Nanobody edits against a bacterial acyl-CoA thioester hydrolase

The target was a bacterial acyl-CoA thioester hydrolase, or possibly one domain of it: MHTLPIQLRFNDIDTMGHVNNAVIMEFFDLGKARFFHECGFDTDMEDFTVMVVHVEVDFRGQIHLYDNVSVETAVERVGNKSLHLFQRVVKADGTLCAECRTVMSGYSRSAGTSAAIPDAVRALLTA

The starting nanobody, numbered sequentially rather than by an antibody scheme: EVQLVESGGGVVQPGGSLRLSCVASRIALSINSNAWYRQTPGNQRDWLATITKGGKTAYADSVKGRFTVSRDNAKNTVYLQMNSLRPEDTALYYCRDERNSYWGQGTLVTVSS

Folding the sequences together gives this model.
Amino acid sequence: MHTLPIQLRFNDIDTMGHVNNAVIMEFFDLGKARFFHECGFDTDMEDFTVMVVHVEVDFRGQIHLYDNVSVETAVERVGNKSLHLFQRVVKADGTLCAECRTVMSGYSRSAGTSAAIPDAVRALLTA
Amino acid sequence: EVQLVESGGGVVQPGGSLRLSCVASRIALSINSNAWYRQTPGNQRDWLATITKGGKTAYADSVKGRFTVSRDNAKNTVYLQMNSLRPEDTALYYCRDERNSYWGQGTLVTVSS
Repeated sequence: MHTLPIQLRFNDIDTMGHVNNAVIMEFFDLGKARFFHECGFDTDMEDFTVMVVHVEVDFRGQIHLYDNVSVETAVERVGNKSLHLFQRVVKADGTLCAECRTVMSGYSRSAGTSAAIPDAVRALLTA
Repeated sequence: EVQLVESGGGVVQPGGSLRLSCVASRIALSINSNAWYRQTPGNQRDWLATITKGGKTAYADSVKGRFTVSRDNAKNTVYLQMNSLRPEDTALYYCRDERNSYWGQGTLVTVSS
């Protein structure tokens, strides 16, 4: 799995002393963006892109300011027009804090509708 | 205007080798992913190989182990080394800048005995 260390900020902590659930969603987005960047998939191509169409999140444990956490990202599968991602937020000691499954749809700007994942993109995502 | 110019196509016997070149003008190939495609009459262009802006490479199963994509940033050129050529590799070969969808004019490769 791809791993992205997260630098926690003071403002990530809510009034209950833990990282806010909405902020954890931002960690998942950053992990996904970094994964695409490092595999060479250009999400801002002129015509083709991917768009999130479904997200499921389970919050498993609290995160505190001085915790050392990372976001892990993997491709579960690549369908014809869909990309299925699995992500976790984990502490350095292996504690599972959150899990996320994301479905993204391929999209063509010129056609204005969903589009098949190009073979070149599929190869980059599964290398 | 951006131009991609392929060269190096020709006639070769089965089992032979060719090296294709794609020279770009008015765009730096190093800042985008570059790819090779091929097309036979009556068919869509098939993706063959990609070299990313970071230098990672990926290949279609049909050419993996036989074809190698590379890039020379100083010459603004992408190459496709084709080894162990087969008659089914006969096609018009195109290079492409993947981000901006610029295509070359193509270079013809004919593999025949």

All structures and binding effects here were inferred by computation, not observed.

The first candidate was E98F, in the binder's CDR3, where the glutamate only grazed target M45 and A120. Against the target, it showed a large loss in predicted affinity. No reliable bound arrangement emerged, and the glutamate's sparse contacts did not explain why. The starting sequence remained the working design.

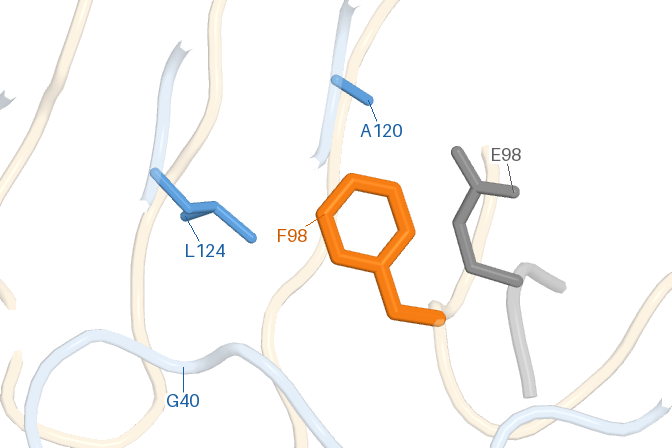
E98F near target G40, A120 and L124, with the old side chain gray, the new one orange and target residues blue. These views use one predicted model apiece and draw its polar contacts as dashes; only those that persist from model to model count as bonds in the text.

E98D shortened the same glutamate, beside target M45 and A120, by one methylene. Predicted binding moved downward. The complex could not be modelled with confidence, which suggested that negative charge alone was not enough at this position.

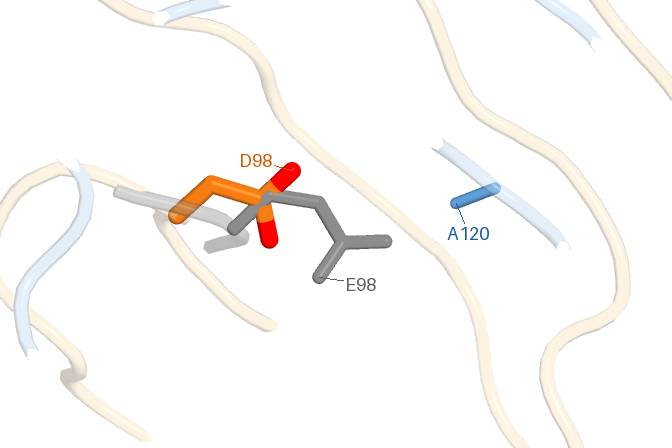
The binder's E98D edit beside target A120.

E98I put a branched hydrocarbon in place of that lightly contacting glutamate. It was likely a major setback. The binder had no dependable placement, and, as with phenylalanine, a bulky nonpolar group may have been a poor fit for this part of the loop.

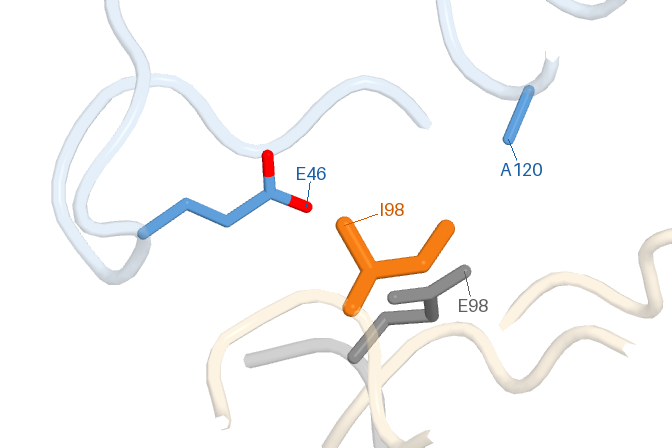
E98I, shown with target E46 and A120.

R99I replaced a CDR3 arginine that formed salt bridges with target D42 and D44 and a backbone-to-backbone hydrogen bond with E46. With it, the binder was predicted to rank far below the working design. Its position on the target became uncertain, probably because isoleucine offered no charge to pair with the aspartates.

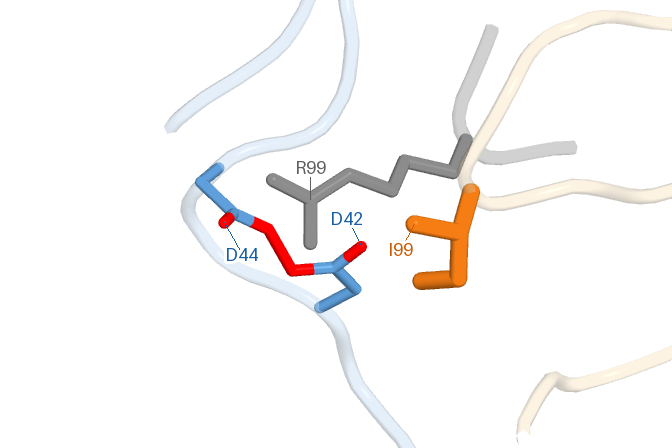
R99I beside target D42 and D44.

T52F/E98Y introduced two aromatic rings, one in CDR2, where T52 rested against target G40, and one where E98 brushed M45 and A120. The computed result was a large loss in affinity. No trustworthy complex was obtained. Crowding near G40 was possible, but the effects of the two edits could not be separated.

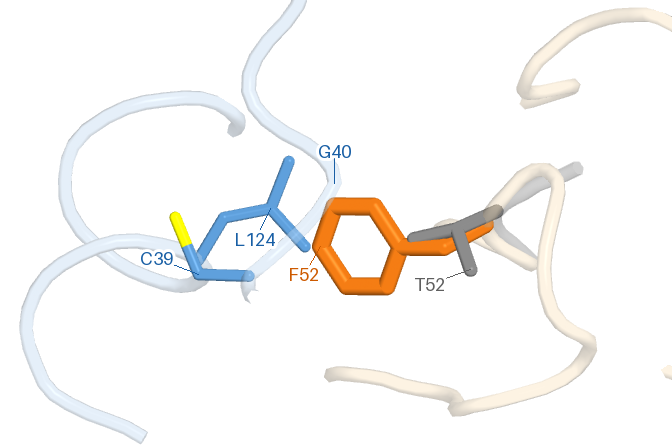
T52F laid onto the earlier design's pose, with target C39, G40 and L124.

E98S traded the glutamate bordering target M45 and A120 for a small polar residue. The expected direction for binding was downward. The binding mode was again unresolved. Serine and aspartate cost less than the hydrophobic replacements, hinting that polarity helped here, though neither matched glutamate.

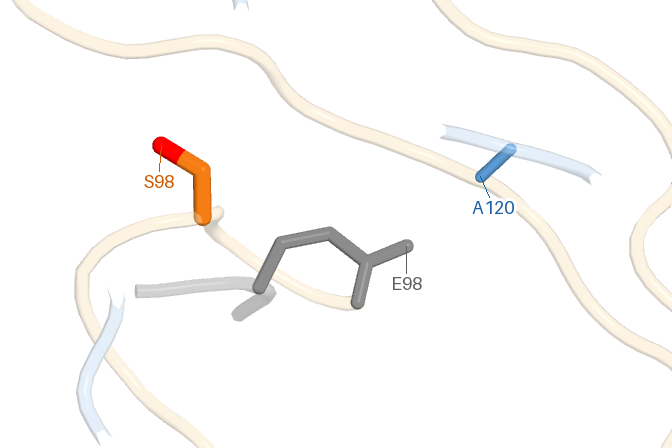
The binder's E98S edit near target A120.

K56R changed a CDR2 lysine that made only glancing contact with target E38 and C39. It was likely an improvement. The arginine lay against C39 and hydrogen-bonded to its backbone, plausibly because its longer side chain and broad guanidinium group brought hydrogen-bond donors within reach. K56R entered the working design.

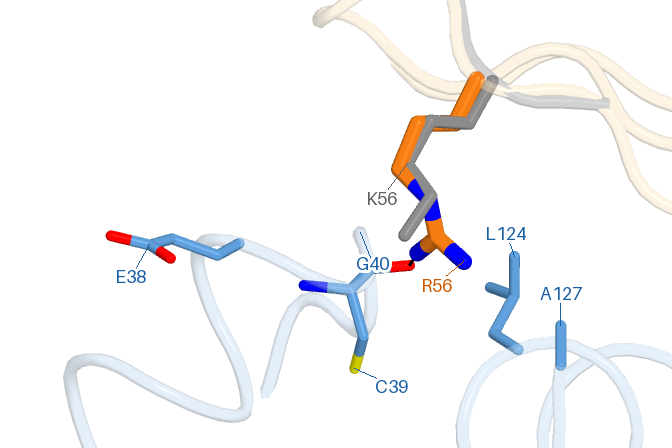
K56R among target E38, C39, G40, L124 and A127.

R99D/S101N altered two CDR3 residues. R99 lay against target D42, paired with D42 and D44 and bonded to the E46 backbone, while S101 skimmed E46. The candidate was predicted to fall far below the working design. It could not be placed reliably. Repulsion between D99 and the target aspartates was a reasonable explanation, although neither edit was tested alone.

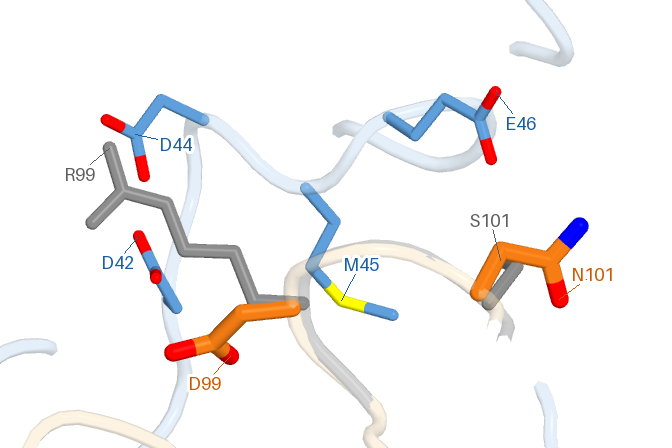
R99D/S101N laid onto the earlier design's pose, with target D42, D44, M45 and E46.

R56I removed the arginine that leaned on target C39 and bonded to its backbone. Modelled against the target, it lost affinity. Isoleucine still touched C39, but its side chain could not donate a hydrogen bond, and the binder's R99 also lost its salt bridge to target D42. Both losses may have contributed.

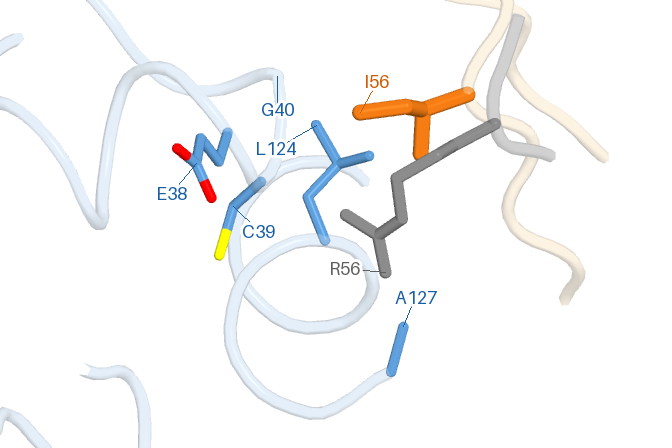
R56I with target E38, C39, G40, L124 and A127.

R99F put an aromatic ring where arginine had paired with target D42 and D44. Predicted binding fell steeply. No convincing bound structure resulted, suggesting that a large side chain could not substitute for positive charge at this acidic loop.

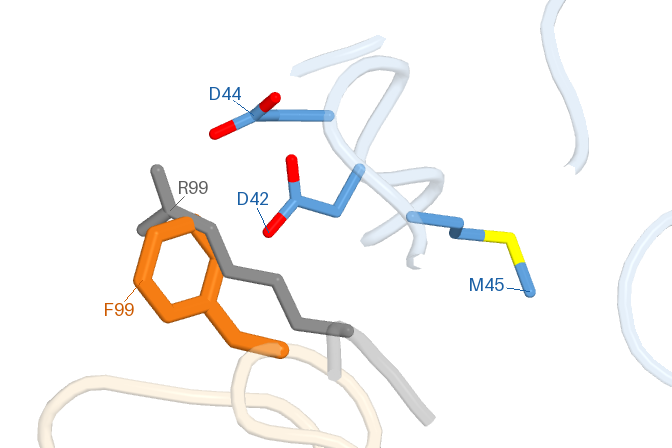
R99F near target D42, D44 and M45.

S33N enlarged a CDR1 serine that just reached target G40. It was likely a wash. The asparagine hydrogen-bonded to the G40 backbone, binder K53 gained a salt bridge to target D42, and binder R99 settled against M45. However, R99 lost its links to D42, D44 and E46. The gains and losses appeared to cancel, and the edit was not kept.

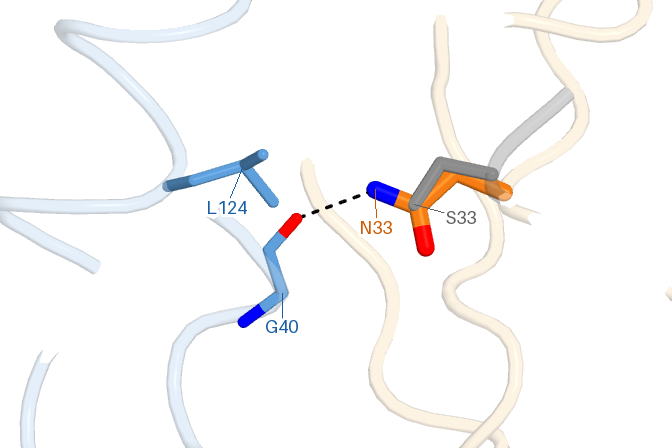
S33N beside target G40 and L124.

S101G removed the side chain of a CDR3 serine in faint contact with target E46. With it, the binder likely ranked above the working design. Glycine hardly touched E46 either, but the binder's R96 now formed a salt bridge with that glutamate. Extra room or backbone freedom may have allowed the pairing. S101G was carried forward with K56R.

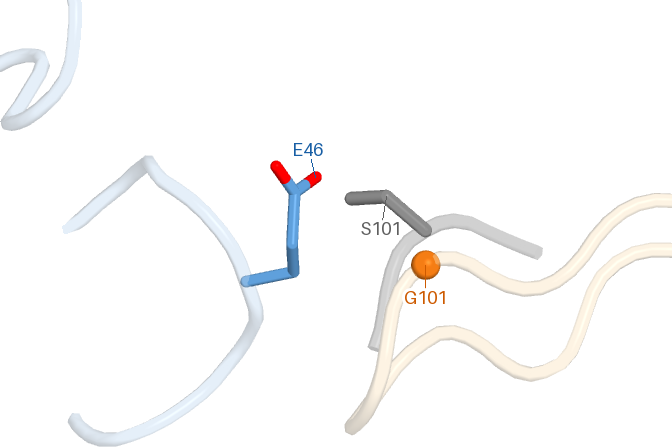
The binder's S101G edit next to target E46.

R96Y/R99H replaced two CDR3 arginines, the first paired with target E46 and the second with D42 and D44. The prediction was a large drop in affinity. The model gave no secure placement. Tyrosine is neutral and histidine mostly so, which probably left the acidic loop without partners, but the share of each edit was unknown.

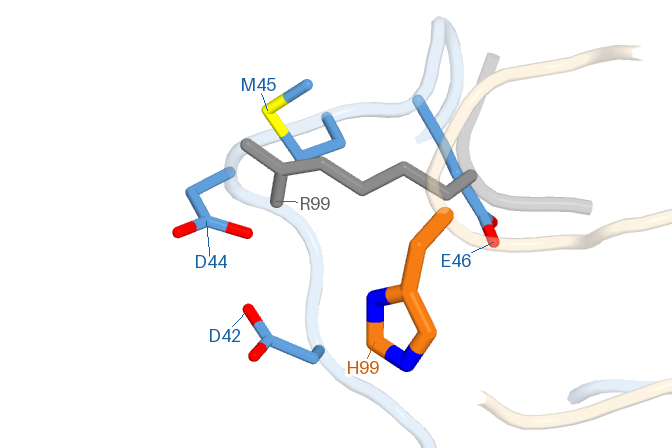
R99H with target D42, D44, M45 and E46.

R56L/A58W changed CDR2, where R56 bonded to the backbone of target C39 and A58 sat against A123. Computed binding went sharply downward. No well-defined complex was found. Leucine could not supply the side-chain hydrogen bond, and tryptophan may have been too large to fit against the target helix; either or both could have been responsible.

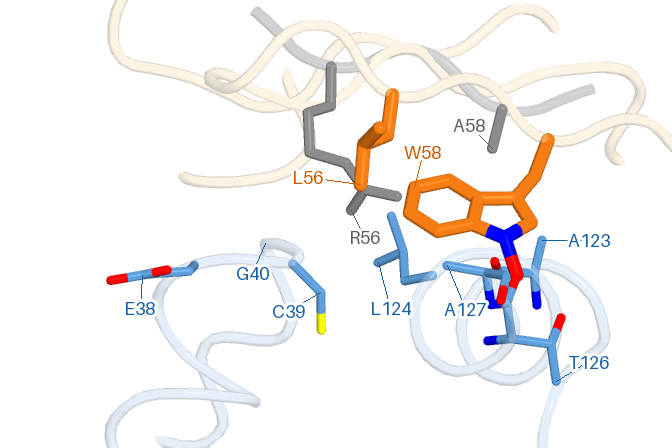
R56L/A58W near target residues including C39, A123, L124 and A127.

R99E reversed the charge of the residue bridging target D42 and D44. It was likely a severe setback. The backbone hydrogen bond to target E46 survived, but the salt bridges did not. This pointed to side-chain charge as the important feature, since the backbone bond could not make up for an acid facing other acids.

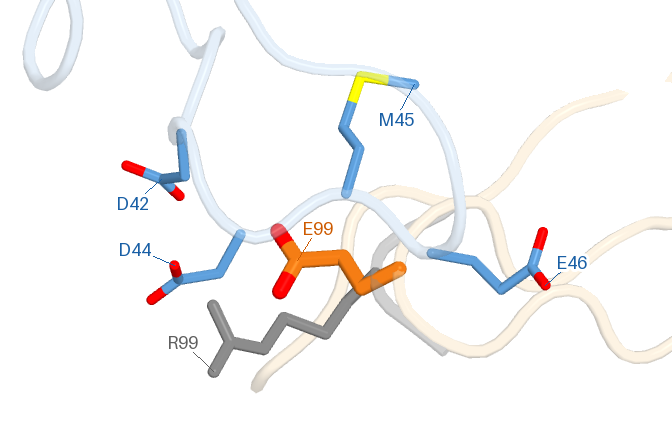
R99E beside target D42, D44, M45 and E46.

R56Y put tyrosine in place of the arginine that held the backbone of target C39. The binder was expected to rank well below the working design. Its placement was uncertain. Tyrosine can donate a hydrogen bond, but its rigid ring perhaps could not follow the path of the flexible arginine.

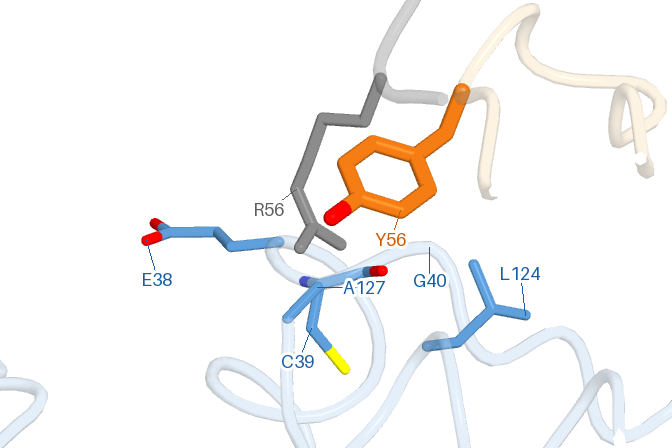
R56Y among target E38, C39, G40, L124 and A127.

A58V/R99K enlarged the alanine resting on target A123 and exchanged the arginine at D42 and D44 for lysine. Against the target, it showed a gain in predicted affinity. V58 contacted both A123 and L124. K99 kept the salt bridges and the E46 backbone bond, and added a hydrogen bond to the D44 backbone. Binder R56 also gained hydrogen bonds to the backbones of target L124 and A127. A closer fit at the helix with the charge preserved was a plausible reason, though neither edit could be credited alone. Both joined the working design.

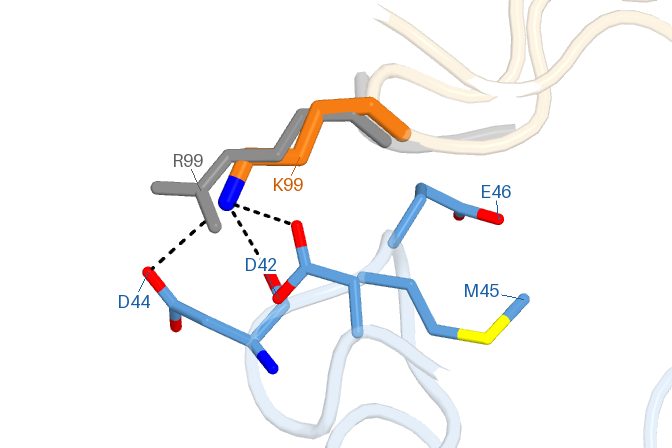
R99K with target D42, D44, M45 and E46.

K53T shortened a CDR2 lysine that only brushed target H37. Predicted binding stayed about level. Threonine made no lasting contact with the target, so this position seemed to contribute little. The working design kept K53.

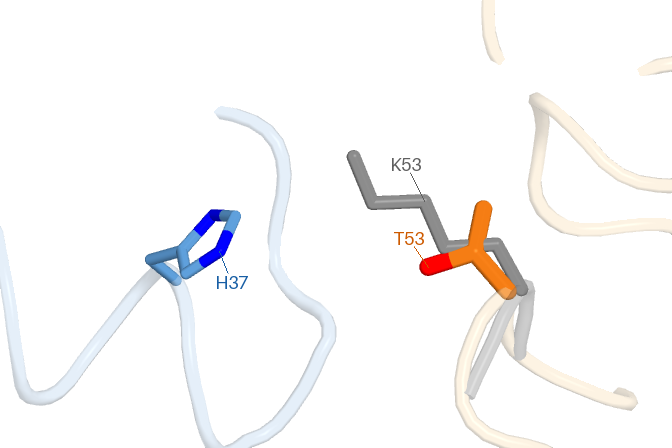
The binder's K53T edit near target H37.

R56I was tried again, now with the arginine bonded to the backbones of target C39, L124 and A127 and lying against C39 and L124. With it, the binder likely ranked far below the working design. Isoleucine retained only the packing against C39. The penalty was larger than before, probably because the arginine now had more interactions to lose.

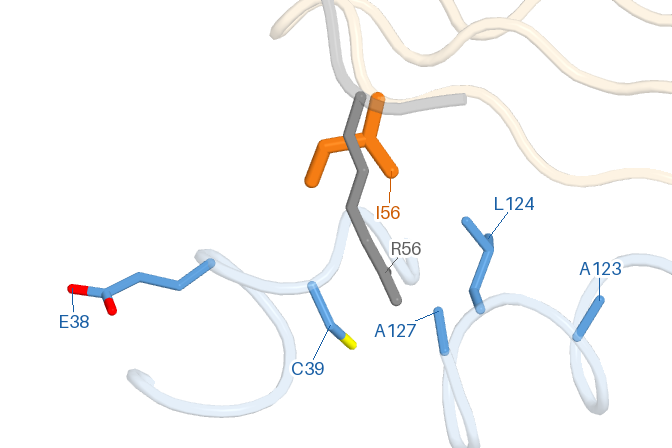
R56I with target E38, C39, A123, L124 and A127.

The best design overall was K56R/A58V/R99K/S101G, which had a confidently modelled interface and was predicted to bind far better than the start: EVQLVESGGGVVQPGGSLRLSCVASRIALSINSNAWYRQTPGNQRDWLATITKGGRTVYADSVKGRFTVSRDNAKNTVYLQMNSLRPEDTALYYCRDEKNGYWGQGTLVTVSS

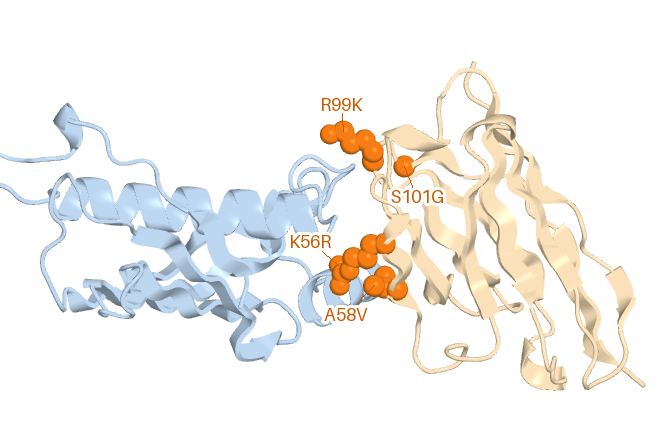
The final complex, with the target pale blue, the binder pale orange and side chains that differ from the start as orange spheres.

Taken together, the predictions favored positive charge in CDR3 facing the target's acidic loop: lysine or arginine at binder position 99 for D42 and D44, and R96 for E46. Glycine at 101 appeared to help the latter pairing. Every candidate with a hydrophobic, acidic or histidine residue at 99 fared much worse. Glutamate remained the preferred residue at 98, for reasons its contacts did not reveal.

In CDR2, the predictions favored arginine at 56, donating hydrogen bonds to the target backbone at C39, L124 and A127, and a small hydrophobic residue at 58 against A123 and L124, with valine tested only alongside K99. The binder's framework W47 on target D119, A120 and A123, and its T52 on G40, completed the interface. The changes to avoid, by these predictions, were loss of positive charge at 99, aliphatic or aromatic residues at 56 and 98, and, less certainly because they came in paired edits, large rings at 52 and 58.